The surface this nanobody comes to cover is a patch of helices and adjoining loops on a helix-turn-helix transcriptional regulator from Micrococcaceae. The patch mixes nonpolar side chains with polar groups that can form hydrogen bonds.

Target sequence: MRLKNRDLLRAMVIVQEDVDTARKTGRPIPASKTPQRALADRAGVTGGFINHLTSGRRKSCEPRTAERISEALQIPLDVLFDSDETHGRSKKVSPKK

Starting nanobody: QVQLVEYGGGSVQAGGYLRLSCVASGSIGSINNAGWYRQAPGKERELVASIYGNGVIFYADSVKGRFTISRDNAKNTVYLQMNSLKPEDTAVYYCAANFRGLRSTWYWGQGTQVTVSS

Folding the sequences together gives this model.
């Protein structure tokens, strides 16, 4: 499944920009954001995998991983991820989709 | 059972405002997470704004600074204040929510039409 809303993912998960902002302003990282390692543990992936999704280096994951991430973050699956397939008005037979 | 009903849709001139309400009813606990979604004819449903039990609020870039999501937990109600409306905001607006006792289950309203005339 393709990551549809990277900005929403980054709003829910601690990213490097949050750490940098906290140091620059003297304000704490928002307690509402989930550490990447905690999300990775719940999703059954590595912390590096989550970092690649939040940075944009990875744009997709397996359907089961997408479900676990969405459940852990309490975001509807179809809000955070898209199918790799077309949504199906024009039938195009293509191995690339 | 659980029912979400949207109120406050209608027709308005560009530059106008509307306030949507999403009221949850049924034998269920309080709203945990909620969001407003919209679908224009021939387009896919898109997230407009969401509010989470952990305090996170998210807005789509197309509505930042114009729309405000809020909630009243005592009334099991979620609001969307829509200011500076544009013809591009014309769509059916849907509420979605999950509940503290049923966090894996998302409930959807039937939608309310918003039409913005130029």
């Amino acid at each position: 499944m393709r990551l549809k809303n990277r900005d929403l993912l980054r709003a829910m998960v601690i990213v490097q920009e949050d750490v940098d902002t906290a140091r620059k302003t003297g304000r704490p990282i928002p307690a509402s954001k989930t550490p990447q390692r905690a999300l990775a543990d719940r999703a059954g992936v590595t912390g590096g995998f989550i970092n690649h999704l939040t940075s944009g280096r990875r744009k997709s994951c397996e359907p089961r991983t997408a479900e676990r991430i969405s459940e852990a973050l309490q975001i509807p699956l179809d809000v955070l991820f898209d199918s790799d397939e077309t949504h199906g008005r024009s039938k195009k037979v293509s191995p690339k989709k | 059972q659980v029912q979400l009903v949207e109120y406050g849709g209608g027709s308005v001139q560009a530059g106008g405002y509307l306030r949507l309400s999403c009221v949850a009813s049924g034998s269920i606990g309080s709203i945990n997470n909620a969001g407003w979604y919209r679908q224009a004819p021939g387009k896919e449903r898109e997230l407009v704004a969401s509010i989470y039990g952990n305090g996170v609020i998210f807005y789509a870039d197309s509505v930042k600074g114009r729309f405000t999501i809020s909630r009243d937990n005592a009334k099991n109600t979620v609001y969307l204040q829509m200011n500076s409306l544009k013809p591009e905001d014309t769509a059916v607006y849907y509420c979605a929510a999950n509940f503290r006792g049923l966090r894996s289950t998302w409930y959807w309203g039937q939608g309310t039409q918003v039409t913005v005339s130029s």

All structures and binding effects here are computed, and none has been tested experimentally. Numbering runs sequentially along each chain rather than by an antibody scheme. Target residues are labeled as such; all others belong to the binder, whose variable loops are CDR1, CDR2 and CDR3. Each mutant is made from the running best, initially the starting design, which has no reliably modeled position on the target.

## Mutant 1

S50R and N54L in CDR2 accompany R103H in CDR3, replacing residues whose contacts are unknown. Predicted binding is weaker. The mutant also lacks a reliable placement, so contacts cannot explain the loss.

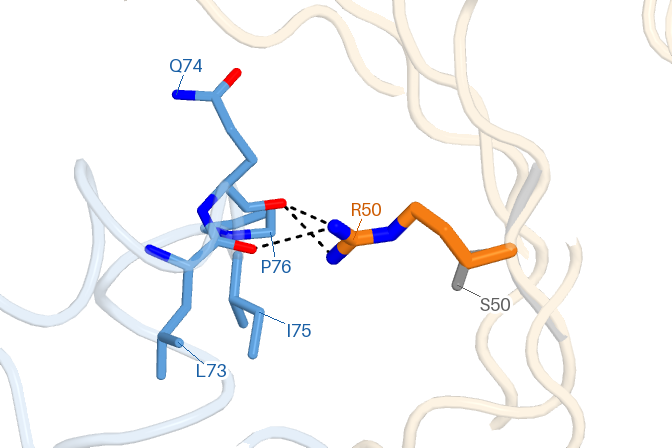
S50R near target L73, Q74, I75 and P76, with the old binder overlaid on the new pose, the old side chain gray, the new one orange and target residues blue. In every panel, a dashed line is a polar contact in that particular model; the description keeps to bonds found in a majority of the models.

## Mutant 2

F58Y adds a hydroxyl to a CDR2 ring with no established partner. The substitution is predicted to be neutral and is not kept. How the binder sits remains uncertain.

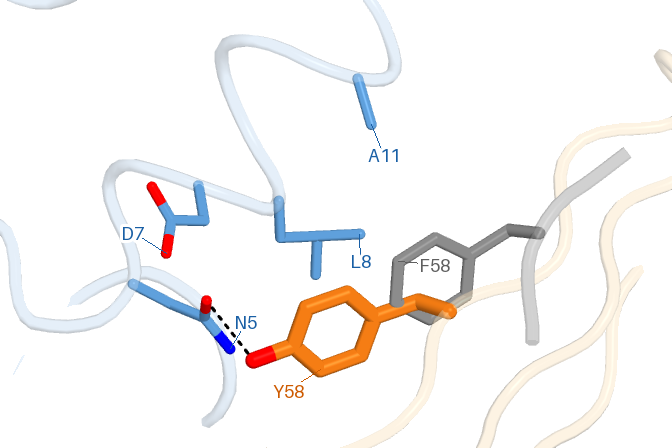
F58Y with target N5, D7, L8 and A11.

## Mutant 3

F58D trades that ring for a negative charge, while N98Q lengthens an amide and W106Y shrinks an aromatic in CDR3. The original contacts are undefined. The combination is computed to be unfavorable. Lost nonpolar surface might contribute, but no dependable structure supports that guess.

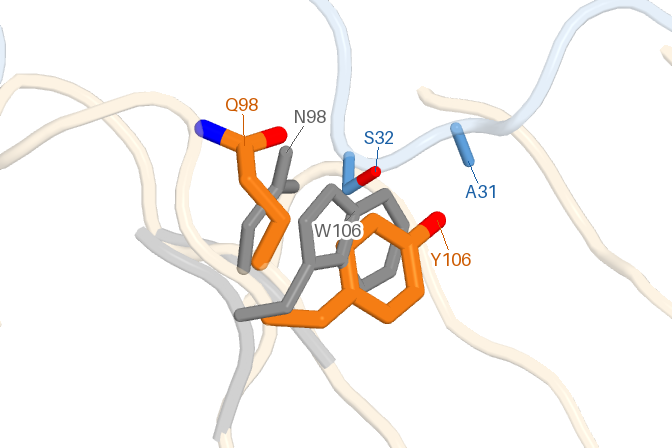
W106Y and N98Q with target A31 and S32, the old binder overlaid on the new pose.

## Mutant 4

N33L, Y52M, V56Y and R103N alter all three loops, again at residues without known partners. This mutant is predicted to bind more weakly. Its placement is unresolved, as is the cause.

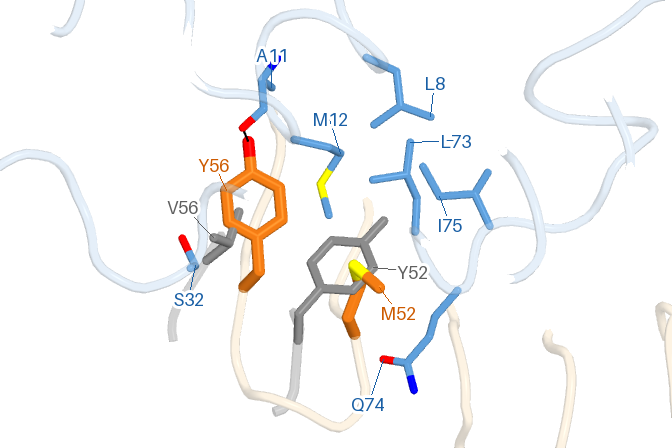
Y52M and V56Y with target L8, A11, M12, S32 and Q74.

## Mutant 5

F58M makes a CDR2 side chain more flexible, and R103T, S104Y and W106V remove a charge and relocate aromatic bulk in CDR3. No prior contacts can be assigned. The set is predicted to be deleterious, with no trustworthy interface to show why.

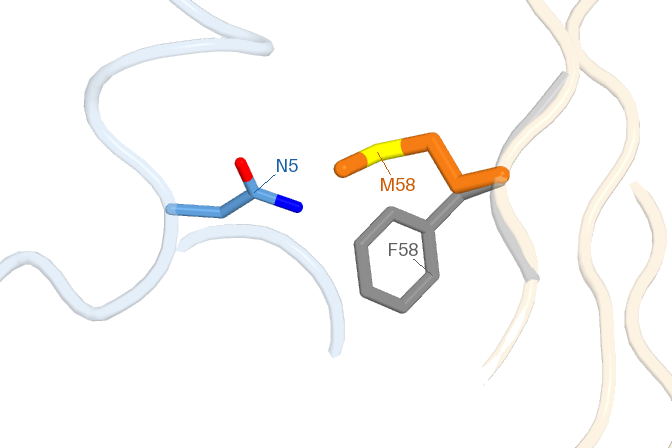
F58M with target N5, the old binder overlaid on the new pose.

## Mutant 6

N54S, V56S and F58V trim CDR2, alongside R103H, all at positions whose contacts are unsettled. Predicted binding is about the same, and the orientation stays unclear. The starting design remains the running best.

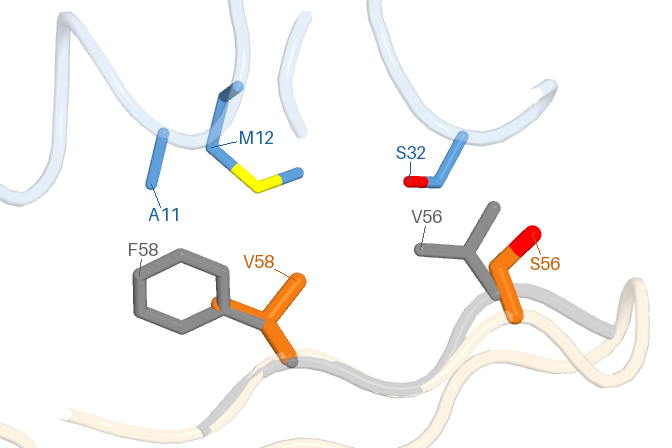
F58V and V56S with target A11, M12 and S32, the old binder overlaid on the new pose.

## Mutant 7

Y52N replaces a CDR2 tyrosine of unknown contacts with a small amide. Predicted binding is stronger, making this the running best.

The binder now has a credible placement, in which N52 hydrogen-bonds to target Q74. A glutamine amide can both donate and accept hydrogen bonds, so asparagine is a natural partner. The gain may reflect this bond, removal of a poorly accommodated tyrosine, or both.

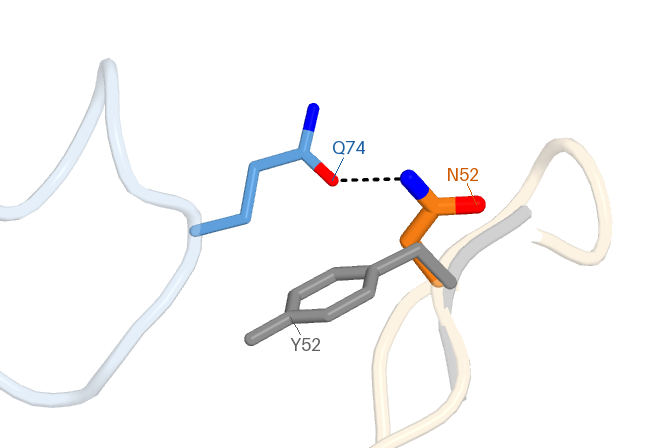
Y52N with target Q74, the old binder overlaid on the new pose.

## Mutant 8

N33H puts an imidazole ring in CDR1, where the asparagine rests against target Q74. The substitution is computed to be unfavorable and is dropped. The model no longer places the binder reliably, perhaps because the ring crowds the space beside that glutamine.

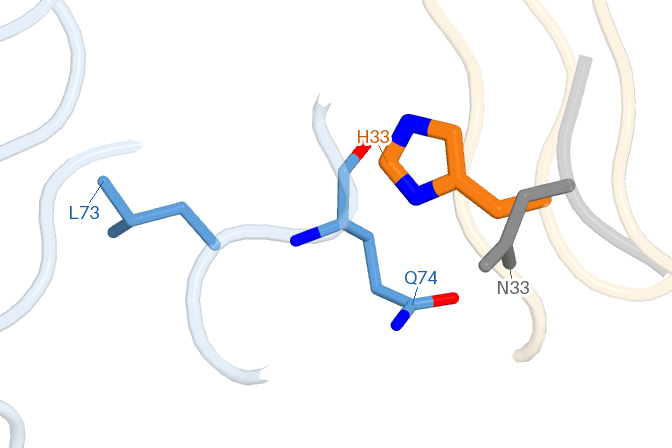
N33H with target L73 and Q74.

## Mutant 9

N33S shortens the same residue lying against target Q74. This mutant is predicted to bind more tightly and becomes the running best.

S33 hydrogen-bonds to target Q74, and the binder shifts: N52 now packs against the glutamine, while the G53 backbone hydrogen-bonds to it. A small hydroxyl side chain probably lets both loops fit around it better. Notice that a single substitution can change contacts in another loop.

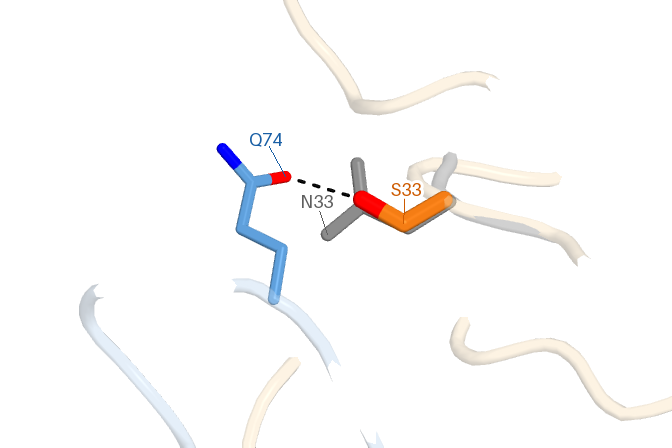
N33S with target Q74.

## Mutant 10

N32R, N52F, G53N and I57A come together. Beforehand, N32 grazes target Q74, N52 packs against it and the G53 backbone hydrogen-bonds to it; I57 just reaches target S32. The set is predicted to be beneficial and is carried forward.

The binder shifts again. F52 lies against target M12, S32 and Q74, and V56 gains contact with target A31. N53 keeps the backbone bond to target Q74 and adds side-chain hydrogen bonding and packing. R32 has no persistent partner, and A57 only brushes target S32. The broader packing of F52 and the amide pairing of N53 are plausible causes, though neither is tested alone.

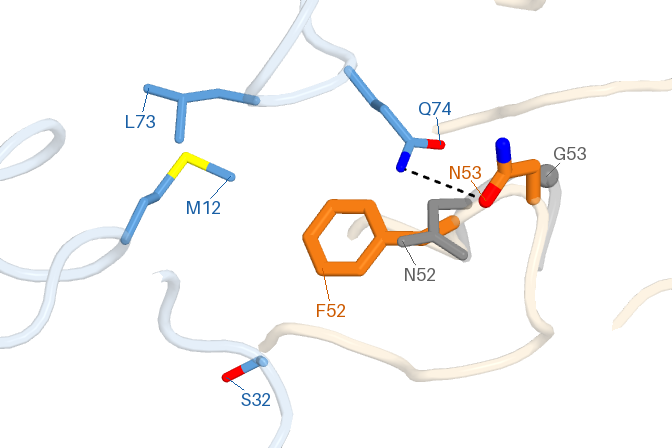
N52F and G53N with target M12, S32, L73 and Q74.

## Mutant 11

R103H, S104T and T105I rewrite a stretch of CDR3 in which S104 hydrogen-bonds to target E71, while R103 and T105 make no lasting contact. The change is computed to be favorable, and all three join the running best.

H103 now supplies the hydrogen bond to target E71, which T104 scarcely touches; I105 has no consistent target partner. Histidine may offer the carboxylate a better-positioned donor, but its share is not isolated. R103H also appears in mutants 1 and 6 without a net gain, so context may matter.

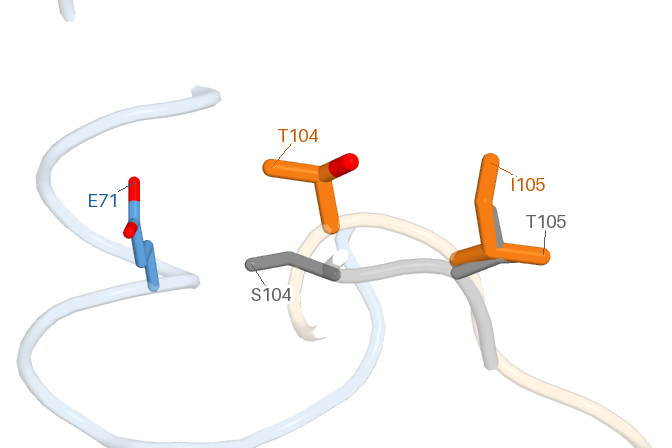
S104T and T105I with target E71.

## Mutant 12

The substitutions are S33N, F52Y, F58D and H103R. In the running best, S33 and H103 hydrogen-bond to target Q74 and E71, respectively. F52 meets target M12, S32 and Q74, and F58 covers target L8, A11, M12 and S32.

Predicted binding is far weaker, and the defined placement is lost. Burying aspartate against a largely nonpolar patch is probably costly, although reversing the serine substitution or making either other change could also contribute.

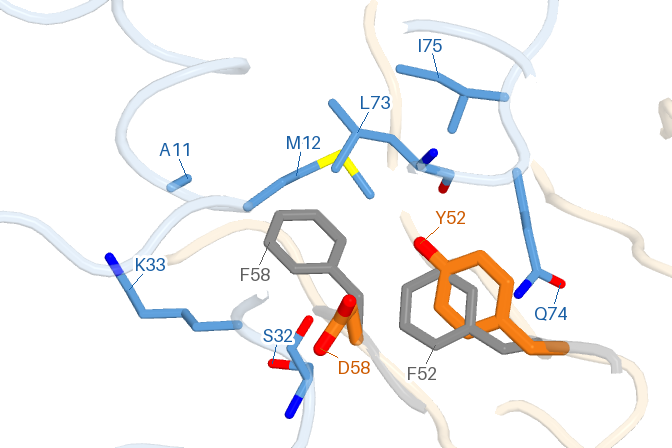
F58D and F52Y overlaid on the earlier pose, with target A11, M12, S32 and Q74.

## Mutant 13

R32N, G55N, H103N and W106K span the three loops. R32 at this stage skims target Q74, G55 has no regular partner, H103 bonds to target E71, and W106 lies across target Q74, I75 and P76.

The mutant is predicted to bind much more weakly, with no dependable interface. Flexible, charged lysine is likely a poor replacement for tryptophan's broad face, and the shorter N103 may miss the glutamate. These effects cannot be separated here.

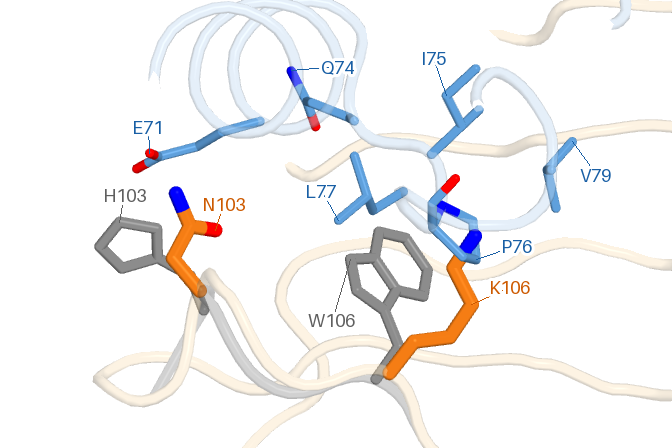
W106K and H103N overlaid on the earlier pose, with target E71, Q74, I75, P76 and V79.

## Mutant 14

S33D is combined with V56A, A57S and F58L. Going in, S33 bonds to target Q74, V56 sits against target A31 and S32, A57 brushes target S32, and F58 covers the patch around target L8 and M12.

Together they are predicted to be strongly deleterious, leaving the new contacts undetermined. Smaller side chains at 56 and 58 may leave gaps, while aspartate at 33 adds charge and lacks serine's hydrogen-bond donor.

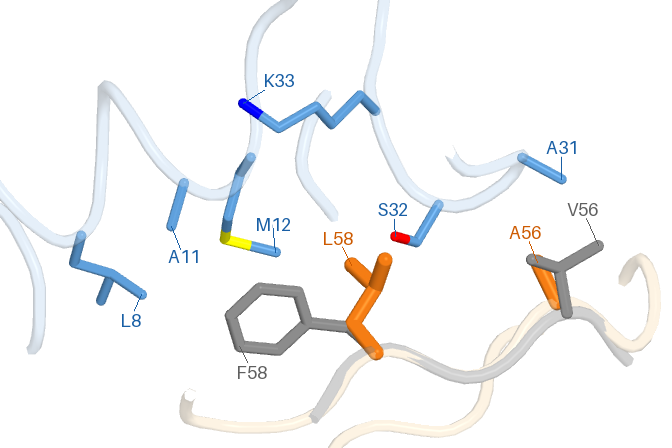
F58L and V56A overlaid on the earlier pose, with target L8, A11, M12, A31 and S32.

## Mutant 15

V56Q puts a longer, polar side chain where valine contacts target A31 and S32. Predicted binding is weaker, so valine stays. Q56 still meets target A31 but loses target S32, suggesting that compact, branched valine fits this loop better.

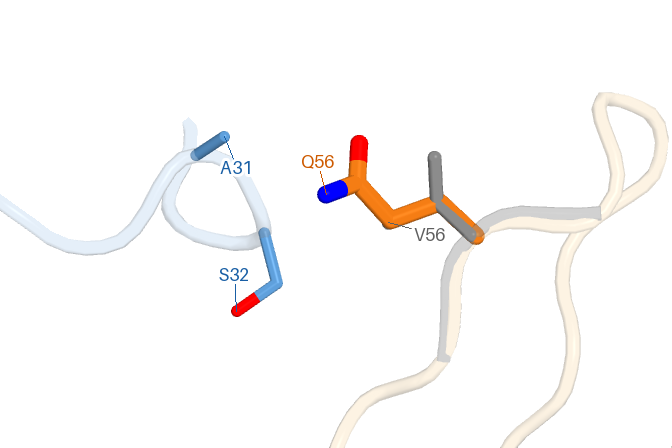
V56Q with target A31 and S32, the old binder overlaid on the new pose.

## Mutant 16

S33L and H103N replace hydrogen-bond partners of target Q74 and E71. V56L and F58Y enlarge the residues covering target A31 and S32 and target L8, A11 and M12.

The combination is computed to be highly unfavorable, and the binder cannot be placed with confidence. Leucine at 33 has no side-chain donor and may crowd the glutamine. F58Y cannot be excused by its neutral showing in mutant 2, which had no defined interface.

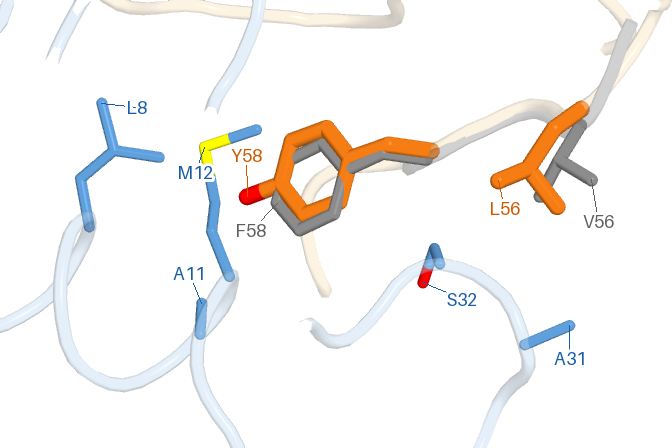
F58Y and V56L overlaid on the earlier pose, with target L8, A11, M12, A31 and S32.

## The resulting design

The overall best is mutant 11: QVQLVEYGGGSVQAGGYLRLSCVASGSIGSIRSAGWYRQAPGKERELVASIFNNGVAFYADSVKGRFTISRDNAKNTVYLQMNSLKPEDTAVYYCAANFRGLHTIWYWGQGTQVTVSS

It differs from the start by N32R, N33S, Y52F, G53N, I57A, R103H, S104T and T105I. Its predicted binding is far stronger, and its interface is modeled with confidence.

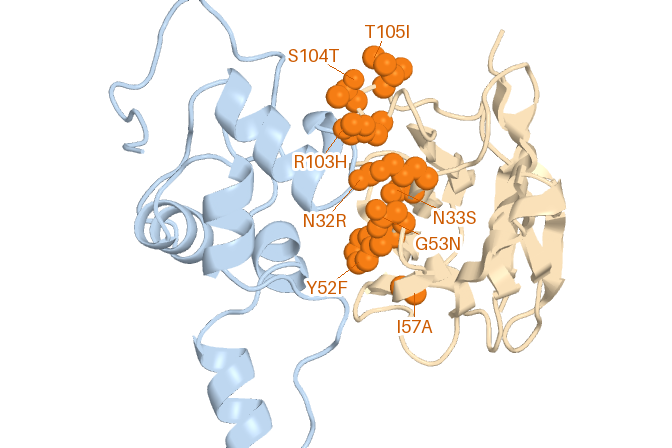
The whole final complex, with the target pale blue, the binder pale orange and side chains that differ from the start as orange spheres.

## What this target wants

The predictions favor surrounding target Q74 with compact, uncharged hydrogen-bond partners: serine at 33, supported by a single substitution, and asparagine at 53, supported within a group. They also favor a design with a donor for target E71, here H103.

Around these bonds, the preferred interface is largely nonpolar. F52 bridges target M12, S32 and Q74; F58 covers target L8, A11, M12 and S32; V56 fits target A31 and S32; and W106 spans target Q74 through P76. Framework residues also take part, though they are never varied: L47 meets target L8, Y37 meets target V79, and W108 meets target P76 and V79.

The clearest things to avoid are a bulky residue such as histidine at 33 and a long polar one such as glutamine at 56. More tentatively, since the evidence comes from combined substitutions, the predictions disfavor tyrosine in place of F52 and charged or smaller replacements for the aromatics at 58 and 106.